Client: The target is a Nudix hydrolase domain-containing protein from the Microgenomates group, possibly one domain of it: MSEDLLTIDVKGENLQVGAKLLAVNEEGKYLLIRKNPEKYPNQADTWDIPGGRWTPGREHIPDTIKRELEEESGLEIISKPEFIAKQKFPNTNENNVQVVRLTYRAKVNGQLNLNDEHLEAIWVTLDQMKDMDNLDPQVKELLDQGLMK

The starting design is a 69-residue minibinder: LIRNVEIDENDENQIIYDDDDDDDPNVVIVRQRRRAYIDGVLRPVEITYVIRIDDDDGDATLTATLRIL

Predicted structure:
């Protein structure tokens, strides 16, 4: 029998998947954070939503989101994460590794406590986001598509 | 039948397939062409990654299949 199609194990290998969170406070405002440019001088200086890399098969996405939020902001998730959107785009690095970004929404509370990797965090309304000069391009795409309601 | 599959990490990736998964917002499909050792023999392959998101709890699964070209 010919076997031209195989299921393979891809844990931590060839596909980079980001899990990102639209963290919403009691006032209905969204958390944006900005990396410290002195520690990351080669990265774009933009406002982004919290989150990080999901490792399929090693961690469930809700746990990734919870861990990244707590590490980056000190905040706690207090509602079930809702999946909002998928985004994929060609990776511009030399290996053409695809980048998949999965964006969730959840209510959060607690006291902001940024680590030294992040310079600043702000709470903004959607209208305030529309007016920002340096919003992360992927977040701006979701905003322009009306997916952040 | 068991096949020993080792993706060639030294390979320059070929074109990234931007396949159409617009019909289901809870599914992501990514295709790429690589080379892999299949039972020790280097072959061109196509890898299809599928991510499925569960609306109930937001969790996801990733599966991948490899087609020998």
């Amino acid at each position: 029998m010919s076997e031209d199609l195989l299921t393979i194990d891809v844990k931590g290998e060839n596909l980079q998947v980001g899990a990102k969170l639209l963290a919403v406070n009691e006032e209905g405002k969204y958390l944006l954070i900005r990396k410290n440019p002195e520690k990351y001088p080669n990265q774009a200086d933009t406002w982004d939503i919290p989150g990080g890399r999901w490792t399929p098969g090693r961690e469930h996405i809700p746990d990734t989101i919870k861990r990244e939020l707590e590490e980056e902001s000190g905040l706690e998730i207090i509602s079930k994460p809702e999946f909002i959107a998928k985004q994929k785009f060609p990776n511009t690095n030399e290996n053409n590794v695809q980048v998949v970004r999965l964006t969730y929404r959840a209510k959060v509370n607690g006291q902001l406590n940024l680590n030294d990797e992040h310079l600043e965090a702000i709470w903004v309304t959607l209208d305030q986001m529309k007016d920002m000069d340096n919003l992360d391009p992927q977040v701006k795409e979701l905003l322009d598509q009306g997916l952040m309601k | 039948l068991i096949r020993n599959v080792e993706i060639d990490e030294n390979d320059e990736n070929q074109i990234i397939y931007d396949d159409d998964d617009d019909d289901d917002p809870n599914v992501v499909i990514v295709r790429q062409r690589r080379r892999a050792y299949i039972d020790g023999v280097l072959r061109p392959v196509e890898i299809t990654y599928v991510i499925r998101i569960d609306d109930d709890d937001g969790d996801a699964t990733l599966t991948a299949t490899l087609r020998i070209l």

Where does it sit?

Consultant: Binder strand 4 pairs with the target's backbone at Asp4, Leu6 and Ile8, then runs back past target Trp54 and His60. Strand 2 and an acidic loop meet target Lys86 and Lys88, while strand 3 covers hydrophobic residues such as target Val10, Val17 and Phe83. All structures and binding outcomes here are computed, not measured.

Client: Trial 1 mutates the binder with V30A and A64G. Val30 rests against target Leu15 and Gln98, while Ala64 touches target Ile8 and Val10 and pairs with the Ile8 backbone. What happens?

Consultant: Predicted affinity is about the same, so the starting design remains the running best. Ala30 only grazes the target, but Gly64 keeps the backbone hydrogen bond, which needs no side chain. New contacts elsewhere may offset the lost packing.

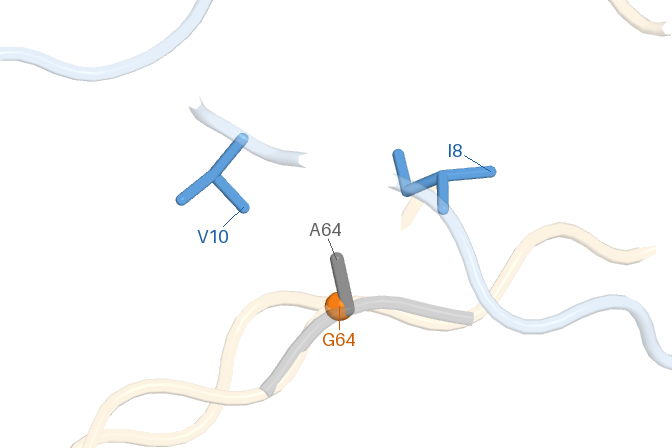
A64G beside target Ile8 and Val10, with the old side chain gray, the new one orange and target residues blue. Dashes in these pictures mark polar contacts in a single prediction; the text goes by what most predictions agree on, which may be fewer bonds.

Client: Trial 2 tries D24F, I51L and D57Q. Loop residue Asp24 has a backbone hydrogen bond with target Lys86, Ile51 contacts target Val17, and Asp57 is peripheral.

Consultant: That gives a predicted loss. Leu51 reaches target Trp54, Val100 and Leu102 instead, and Gln57 stays peripheral. The Lys86 bond disappears, as does one from binder Gly58 to target Tyr104, and these may outweigh the new packing.

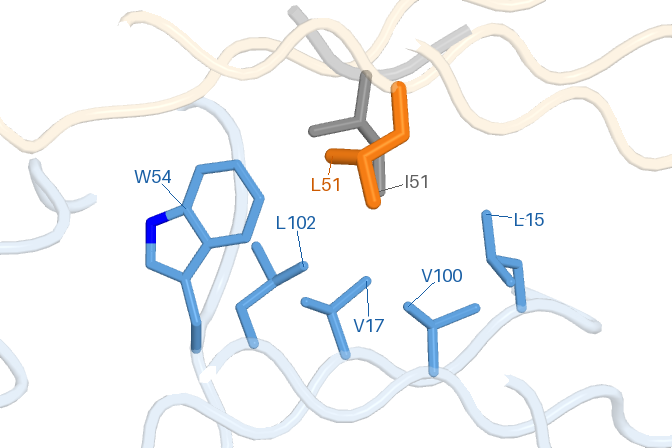
I51L among target Leu15, Val17, Trp54, Val100 and Leu102.

Client: What about I16V, A64Y and R67Y in trial 3? Ile16 has no lasting contact, Ala64 lies against target Ile8 and Val10, and Arg67 skims target Asp4 and Leu5.

Consultant: The model sees little difference, and nothing is kept. Tyr64 covers the same two residues and hydrogen-bonds to the Ile8 backbone, while Val16 and Tyr67 form no stable contacts. Position 64 apparently has room for a ring.

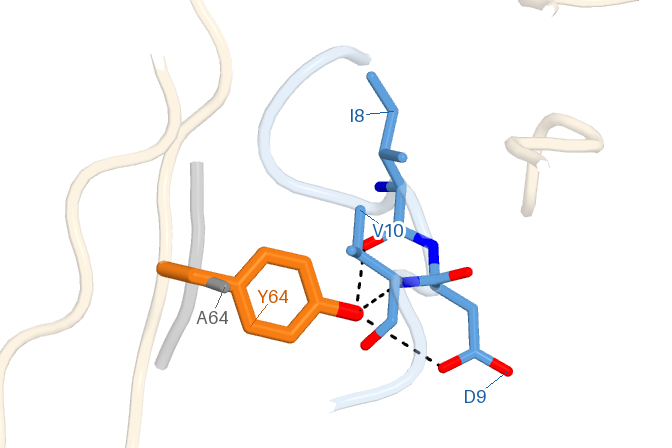
A64Y alongside target Ile8, Asp9 and Val10.

Client: Trial 4 brings D18A, Y49D and L62E. Asp18 brushes target Lys88, Tyr49 covers target Val10, Asn14 and Leu15, and Leu62 meets target Val10 and Pro56.

Consultant: This design is far less likely to bind, by the model. The pose moves, Asp49 retains only Leu15 and Glu62 only Pro56, and binder Asp21 loses its salt bridges to the target's lysines. Carboxylates are costly to strip of water, so two probably suit this greasy patch poorly.

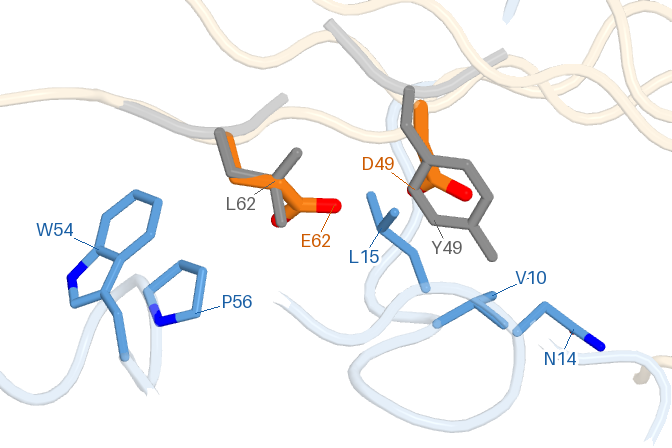
L62E and Y49D near target Val10, Asn14, Leu15, Trp54 and Pro56.

Client: In trial 5, the mutations are I51K, A60E and L66N. Ile51 touches target Val17, Ala60 sits against target Trp54 and Ile61, and Leu66 contacts target Ile8 while pairing with the target's Leu6 backbone.

Consultant: The predicted loss is large. The model cannot place the binder reliably, so there are no new contacts to trust. Three hydrophobic contact residues turn polar or charged together, a plausible cause, though none can be singled out.

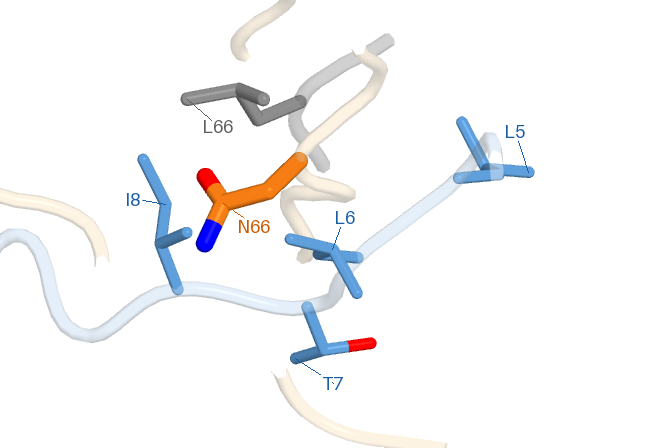
L66N, overlaid on the earlier design's pose, beside target Leu5, Leu6, Thr7 and Ile8.

Client: Trial 6 combines E9Q, L62A and R67Q. Glu9 has no consistent partner, Leu62 touches target Val10 and Pro56, and Arg67 lightly meets target Asp4 and Leu5.

Consultant: Predicted affinity is higher, and this becomes the running best. Gln9 contacts target Glu13 and hydrogen-bonds to target Asn14, perhaps helped by shedding its negative charge. Ala62 settles against target Trp54 and Pro56. Gln67 bonds to the Asp4 backbone and lies against Leu5. Any of the three could contribute.

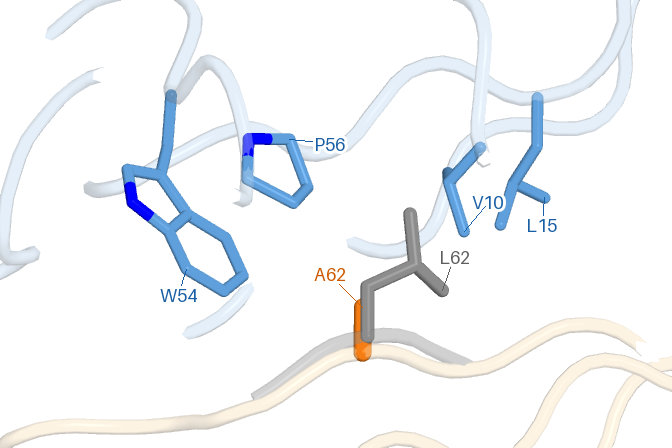
L62A near target Val10, Leu15, Trp54 and Pro56.

Client: Trial 7 adds I47V, D59E and A60M to that design. Ile47 contacts target Ile8, and Ala60 target Trp54 and Ile61. Asp59 hydrogen-bonds to the target's His60 and Ile61 backbone and touches its Pro62.

Consultant: The set is predicted to diminish binding sharply. Val47 hardly reaches Ile8, Met60 extends to target Leu102, and Glu59 touches His60 but loses both hydrogen bonds. An extra methylene may carry the carboxylate past its partners, and methionine may crowd its site.

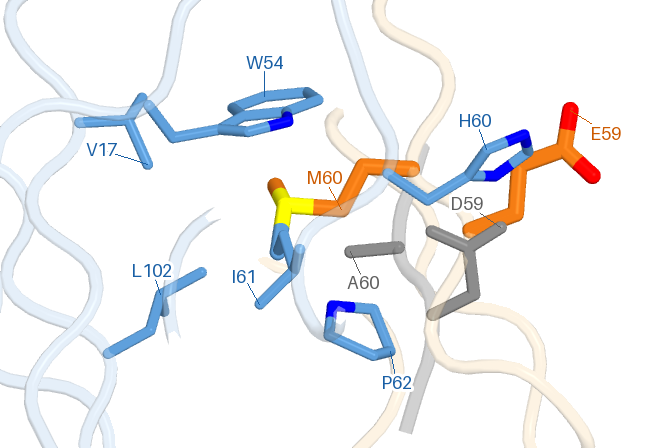
A60M and D59E around target Trp54, His60, Ile61, Pro62 and Leu102.

Client: Trial 8 has I53F, D59E and I68S. Ile53 lies against target Phe83 and Leu102, Asp59 holds the His60 region, and Ile68 touches target Asp4 and pairs with its backbone.

Consultant: It is far inferior by the score. Phe53 keeps the same neighbors, but Ser68 lets go and Glu59 again lacks both hydrogen bonds. That repetition suggests aspartate's length matters, although neither trial isolates it.

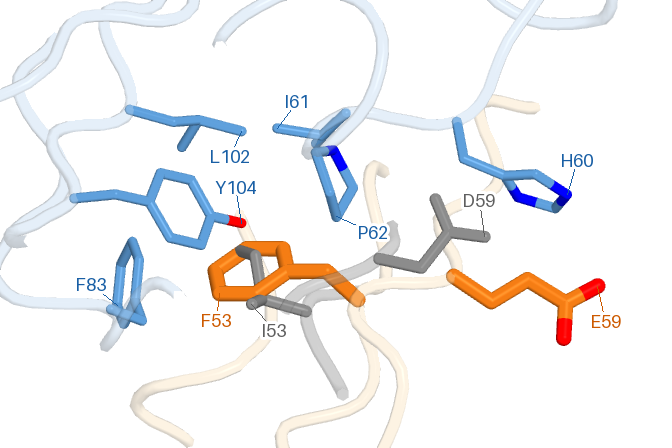
I53F and D59E near target His60, Ile61, Pro62, Phe83 and Tyr104.

Client: How do R43Q, A62K and A64Y fare in trial 9? Arg43 has no regular contact, Ala62 meets target Trp54 and Pro56, and Ala64 is paired with target Ile8.

Consultant: Predicted affinity is lower. Lys62 forms a salt bridge with target Glu13, but the binder shifts, Tyr64 lacks the backbone pairing, and binder Gln9 loses its contacts. Since tyrosine is tolerated in trial 3, the long, charged lysine is the likelier culprit.

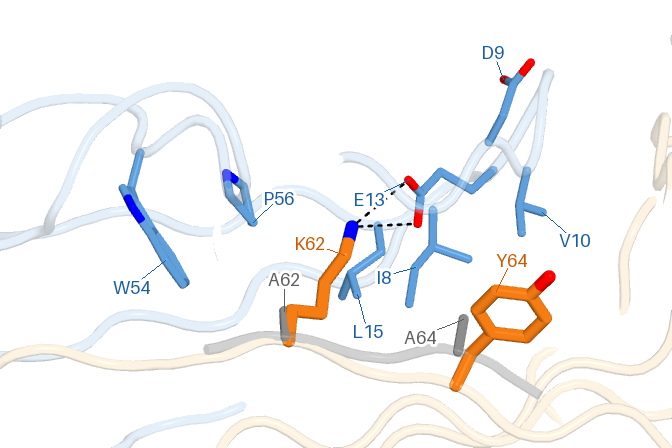
A64Y and A62K near target Ile8, Val10, Glu13, Trp54 and Pro56.

Client: Trial 10 is D57T with A64G. Asp57 skirts target Pro62, Lys80 and Pro81, and Ala64 has its packing and backbone bond with target Ile8.

Consultant: A predicted gain makes this the running best. Thr57 remains marginal and Gly64 keeps just the backbone bond. Elsewhere, binder Asp11 and Asn13 gain hydrogen bonds with target Asn96, and Asn13 meets target Thr92. The local contacts do not explain the gain, and A64G brings none in its trial 1 combination.

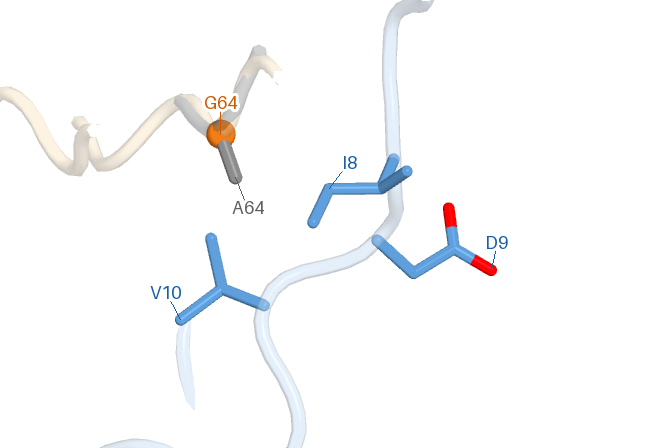
A64G next to target Ile8, Asp9 and Val10.

Client: Trial 11 introduces I7T, I47M and A60L. Ile7 grazes target Asn14, Ile47 touches target Ile8, and Ala60 faces target Trp54 and Ile61.

Consultant: By the model, binding becomes much less likely. Thr7 gains a hydrogen bond to Asn14, and Met47 and Leu60 keep their neighbors, but contacts with target Thr92 and Asn96 are lost. Every larger residue tried at 60 accompanies a large predicted loss, hinting that space there is tight.

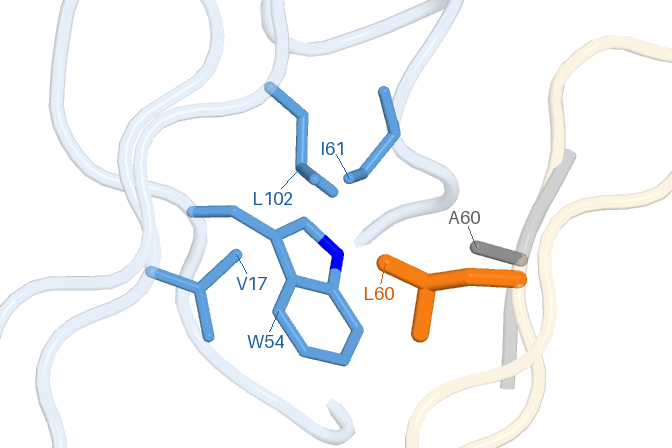
A60L among target Val17, Trp54, Ile61 and Leu102.

Client: Trial 12 uses V30A, I47V and I53V. Val30 now contacts target Lys88, Gln98 and Val100, Ile47 target Ile8, and Ile53 target Phe83.

Consultant: These are predicted to boost binding, and all three enter the running best. Ala30 makes only light contact, while both valines keep their partners. Binder Asn26 gains target Phe83, and binder Ile38 gains target Leu6. Smaller side chains may let the sheet settle closer. I47V now looks an unlikely main cause of trial 7's result.

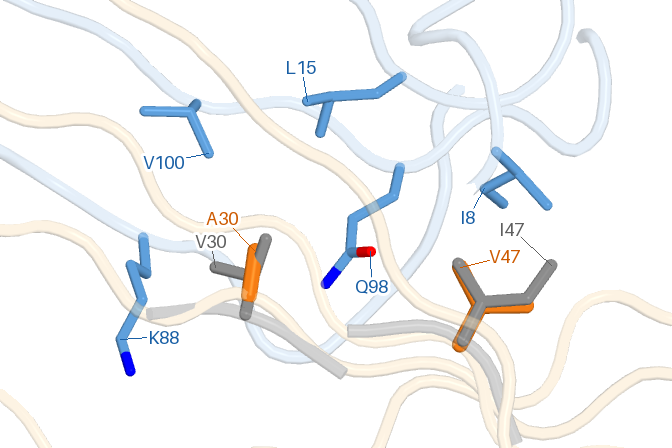
V30A and I47V with target Ile8, Leu15, Lys88, Gln98 and Val100.

Client: Trial 13 makes I15Q, D24Q and A30S. Loop residue Ile15 nestles against target Pro90, Asn91, Thr92 and Gln98, Asp24 has its backbone bond with target Lys86, and Ala30 skims the surface.

Consultant: The design is inferior by the score. Gln24 keeps its bond and Ser30 adds one to Gln98, but Gln15 disengages, and binder Asp11 and Asn13 lose bonds to target Asn96. Isoleucine's nonpolar bulk probably helps seat this loop.

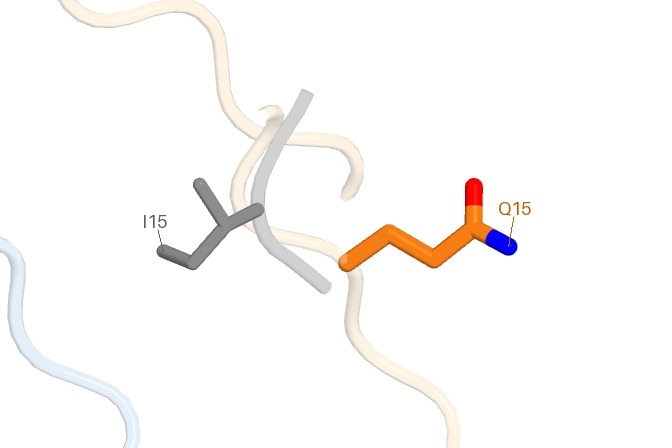
I15Q, with the old binder overlaid on the new pose and no target residue close enough to draw.

Client: And Y17F, R34P and I68K in trial 14? Tyr17 lies along target Lys88, Phe89 and Pro90, Arg34 hydrogen-bonds to target Asn14, and Ile68 pairs with target Asp4.

Consultant: Predicted affinity falls steeply. Phe17 trades Pro90 for target Val100, Pro34 loses contact, and Lys68 loses the pairing. Proline lacks a backbone NH and may distort strand 2, though the loosened end of strand 4 could also matter.

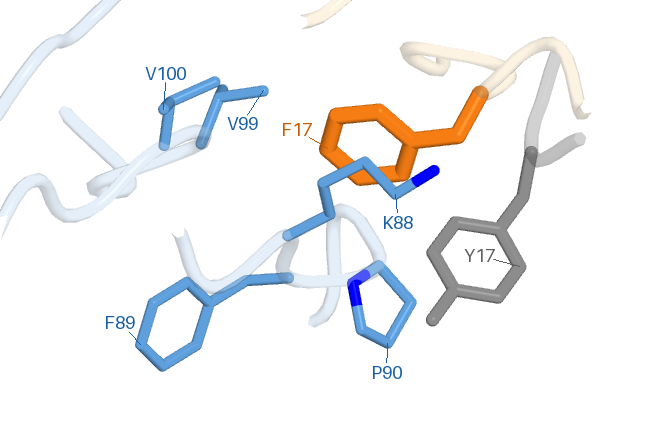
Y17F near target Lys88, Phe89, Pro90 and Val100.

Client: Trial 15 pairs V28A with I68V. Val28 touches target Lys86, Lys88 and Val100, and Ile68 sits against target Asp4.

Consultant: The result is a predicted loss. Ala28 reaches only Lys86, and Val68 leaves Asp4, just brushing target Glu3. Valine at 28 likely covers the lysines' hydrocarbon stems better than alanine, but the lost strand pairing may share the blame.

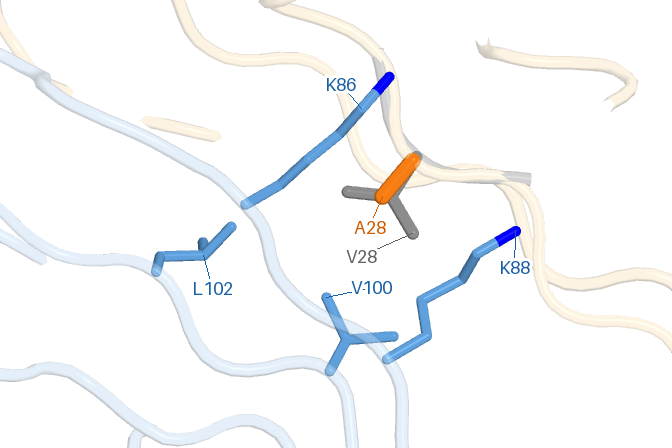
V28A beside target Lys86, Lys88, Val100 and Leu102.

Client: For trial 16, take I29T, T63I and Q67T. Ile29 has a backbone bond with target Lys88, Thr63 grazes target Val10, and Gln67 bonds to target Asp4 and touches target Leu5.

Consultant: The model rates this less likely to bind. Positions 29 and 63 behave as before, but Thr67 gives up the hydrogen bond, perhaps because it is too short. Bonds to target Asn96 also vanish, with no obvious local cause.

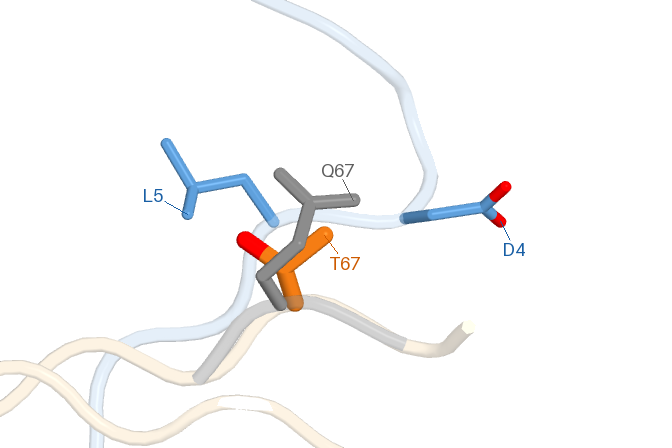
Q67T beside target Asp4 and Leu5.

Client: Trial 17 involves D11K, Y17H and D21I. Asp11 has a backbone bond with target Asn96, Tyr17 covers target Lys88 through Pro90, and Asp21 forms salt bridges with target Lys86 and Lys88.

Consultant: They are predicted to diminish binding. Lys11 touches Asn96 but bonds to the target's Glu13 backbone instead, and His17 and Ile21 both disengage. Binder Asp22 picks up Lys86, apparently too little to replace the lost charge pairing and ring packing.

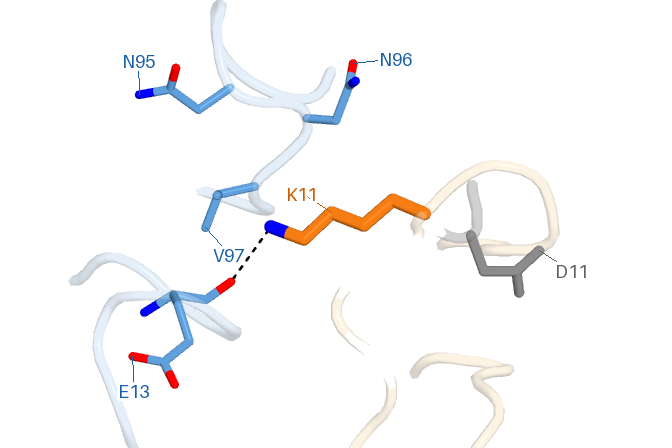
D11K near target Glu13, Asn95, Asn96 and Val97.

Client: Trial 18 tests N13S and T65S. Asn13 touches target Thr92 and hydrogen-bonds with target Asn96, while Thr65 rests against target Leu5.

Consultant: Predicted affinity drops. Ser65 keeps Leu5, but Ser13 detaches, and binder Asp11 and Ile15 lose contacts too. Asparagine's longer amide side chain may help hold the loop in place, though these contacts also fade with distant mutations.

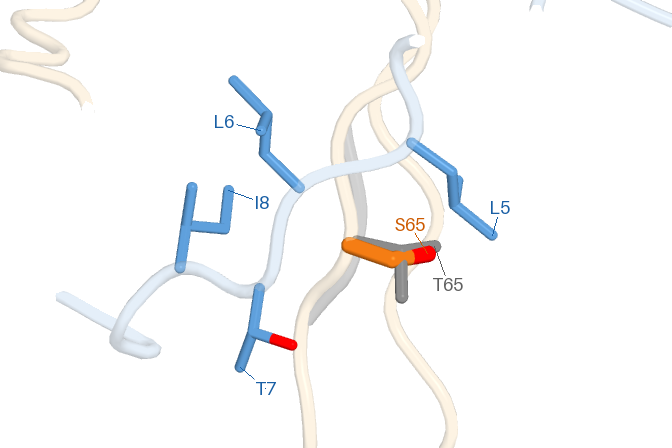
T65S along target Leu5, Leu6, Thr7 and Ile8.

Client: Trial 19 consists of D11E, V53Y and I68V. Asp11 bonds with target Asn96, Val53 meets target Phe83, and Ile68 pairs with target Asp4.

Consultant: This gives a large predicted loss. Glu11 keeps its bond, and Tyr53 adds target Tyr104 and a bond to the target's Pro81 backbone. However, Val68 loses the pairing, and binder Asn13 and Ile15 lose contacts. As with phenylalanine in trial 8, a ring may be too bulky at 53, but both trials also change 68.

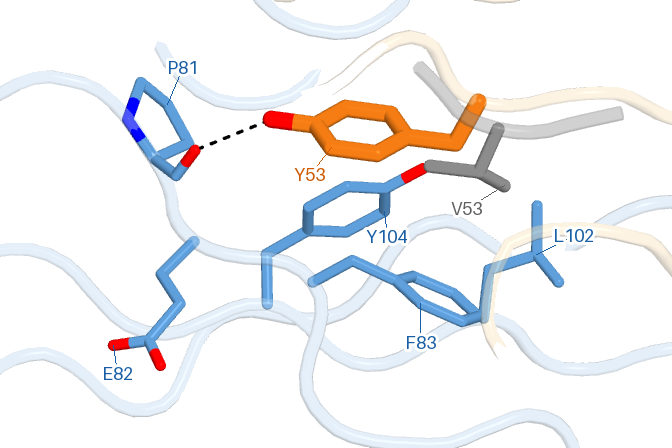
V53Y among target Pro81, Glu82, Phe83, Leu102 and Tyr104.

Client: Which design is best overall?

Consultant: The one from trial 12, carrying E9Q, V30A, I47V, I53V, D57T, L62A, A64G and R67Q. It is far superior to the start by the score, with a confidently predicted interface: LIRNVEIDQNDENQIIYDDDDDDDPNVVIARQRRRAYIDGVLRPVEVTYVIRVDDDTGDATATGTLQIL

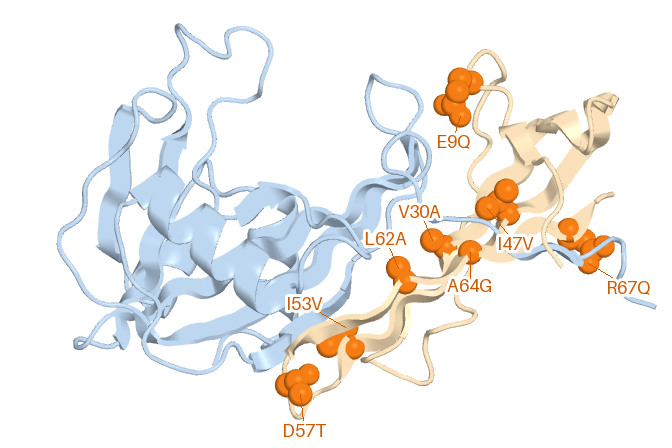
The final complex, with the target pale blue, the binder pale orange and side chains that differ from the start as orange spheres.

Client: So what does this target want from a binder?

Consultant: The predictions favor backbone pairing with target Asp4, Leu6 and Ile8, supported by binder Gly64, Leu66, Gln67 and Ile68. Every replacement of Ile68 loses its pairing. Over the target's hydrophobic face, they favor Tyr49, Ile51 and compact binder residues: valine at 28, 47 and 53, and alanine at 30, 60 and 62.

Around that face, they favor binder Asp59 at target His60, Asp21 at target Lys86 and Lys88, and Gln9 and Arg34 at target Asn14. Binder Asn13, Ile15 and Tyr17 supply an amide, a branched hydrocarbon and a ring for the target's stretch from Lys88 to Gln98.

They disfavor charges at binder positions 49, 51, 60 and 62, bulk at 53 and 60, glutamate at 59 and proline at 34. Since the mutations come in groups, these preferences remain inferences.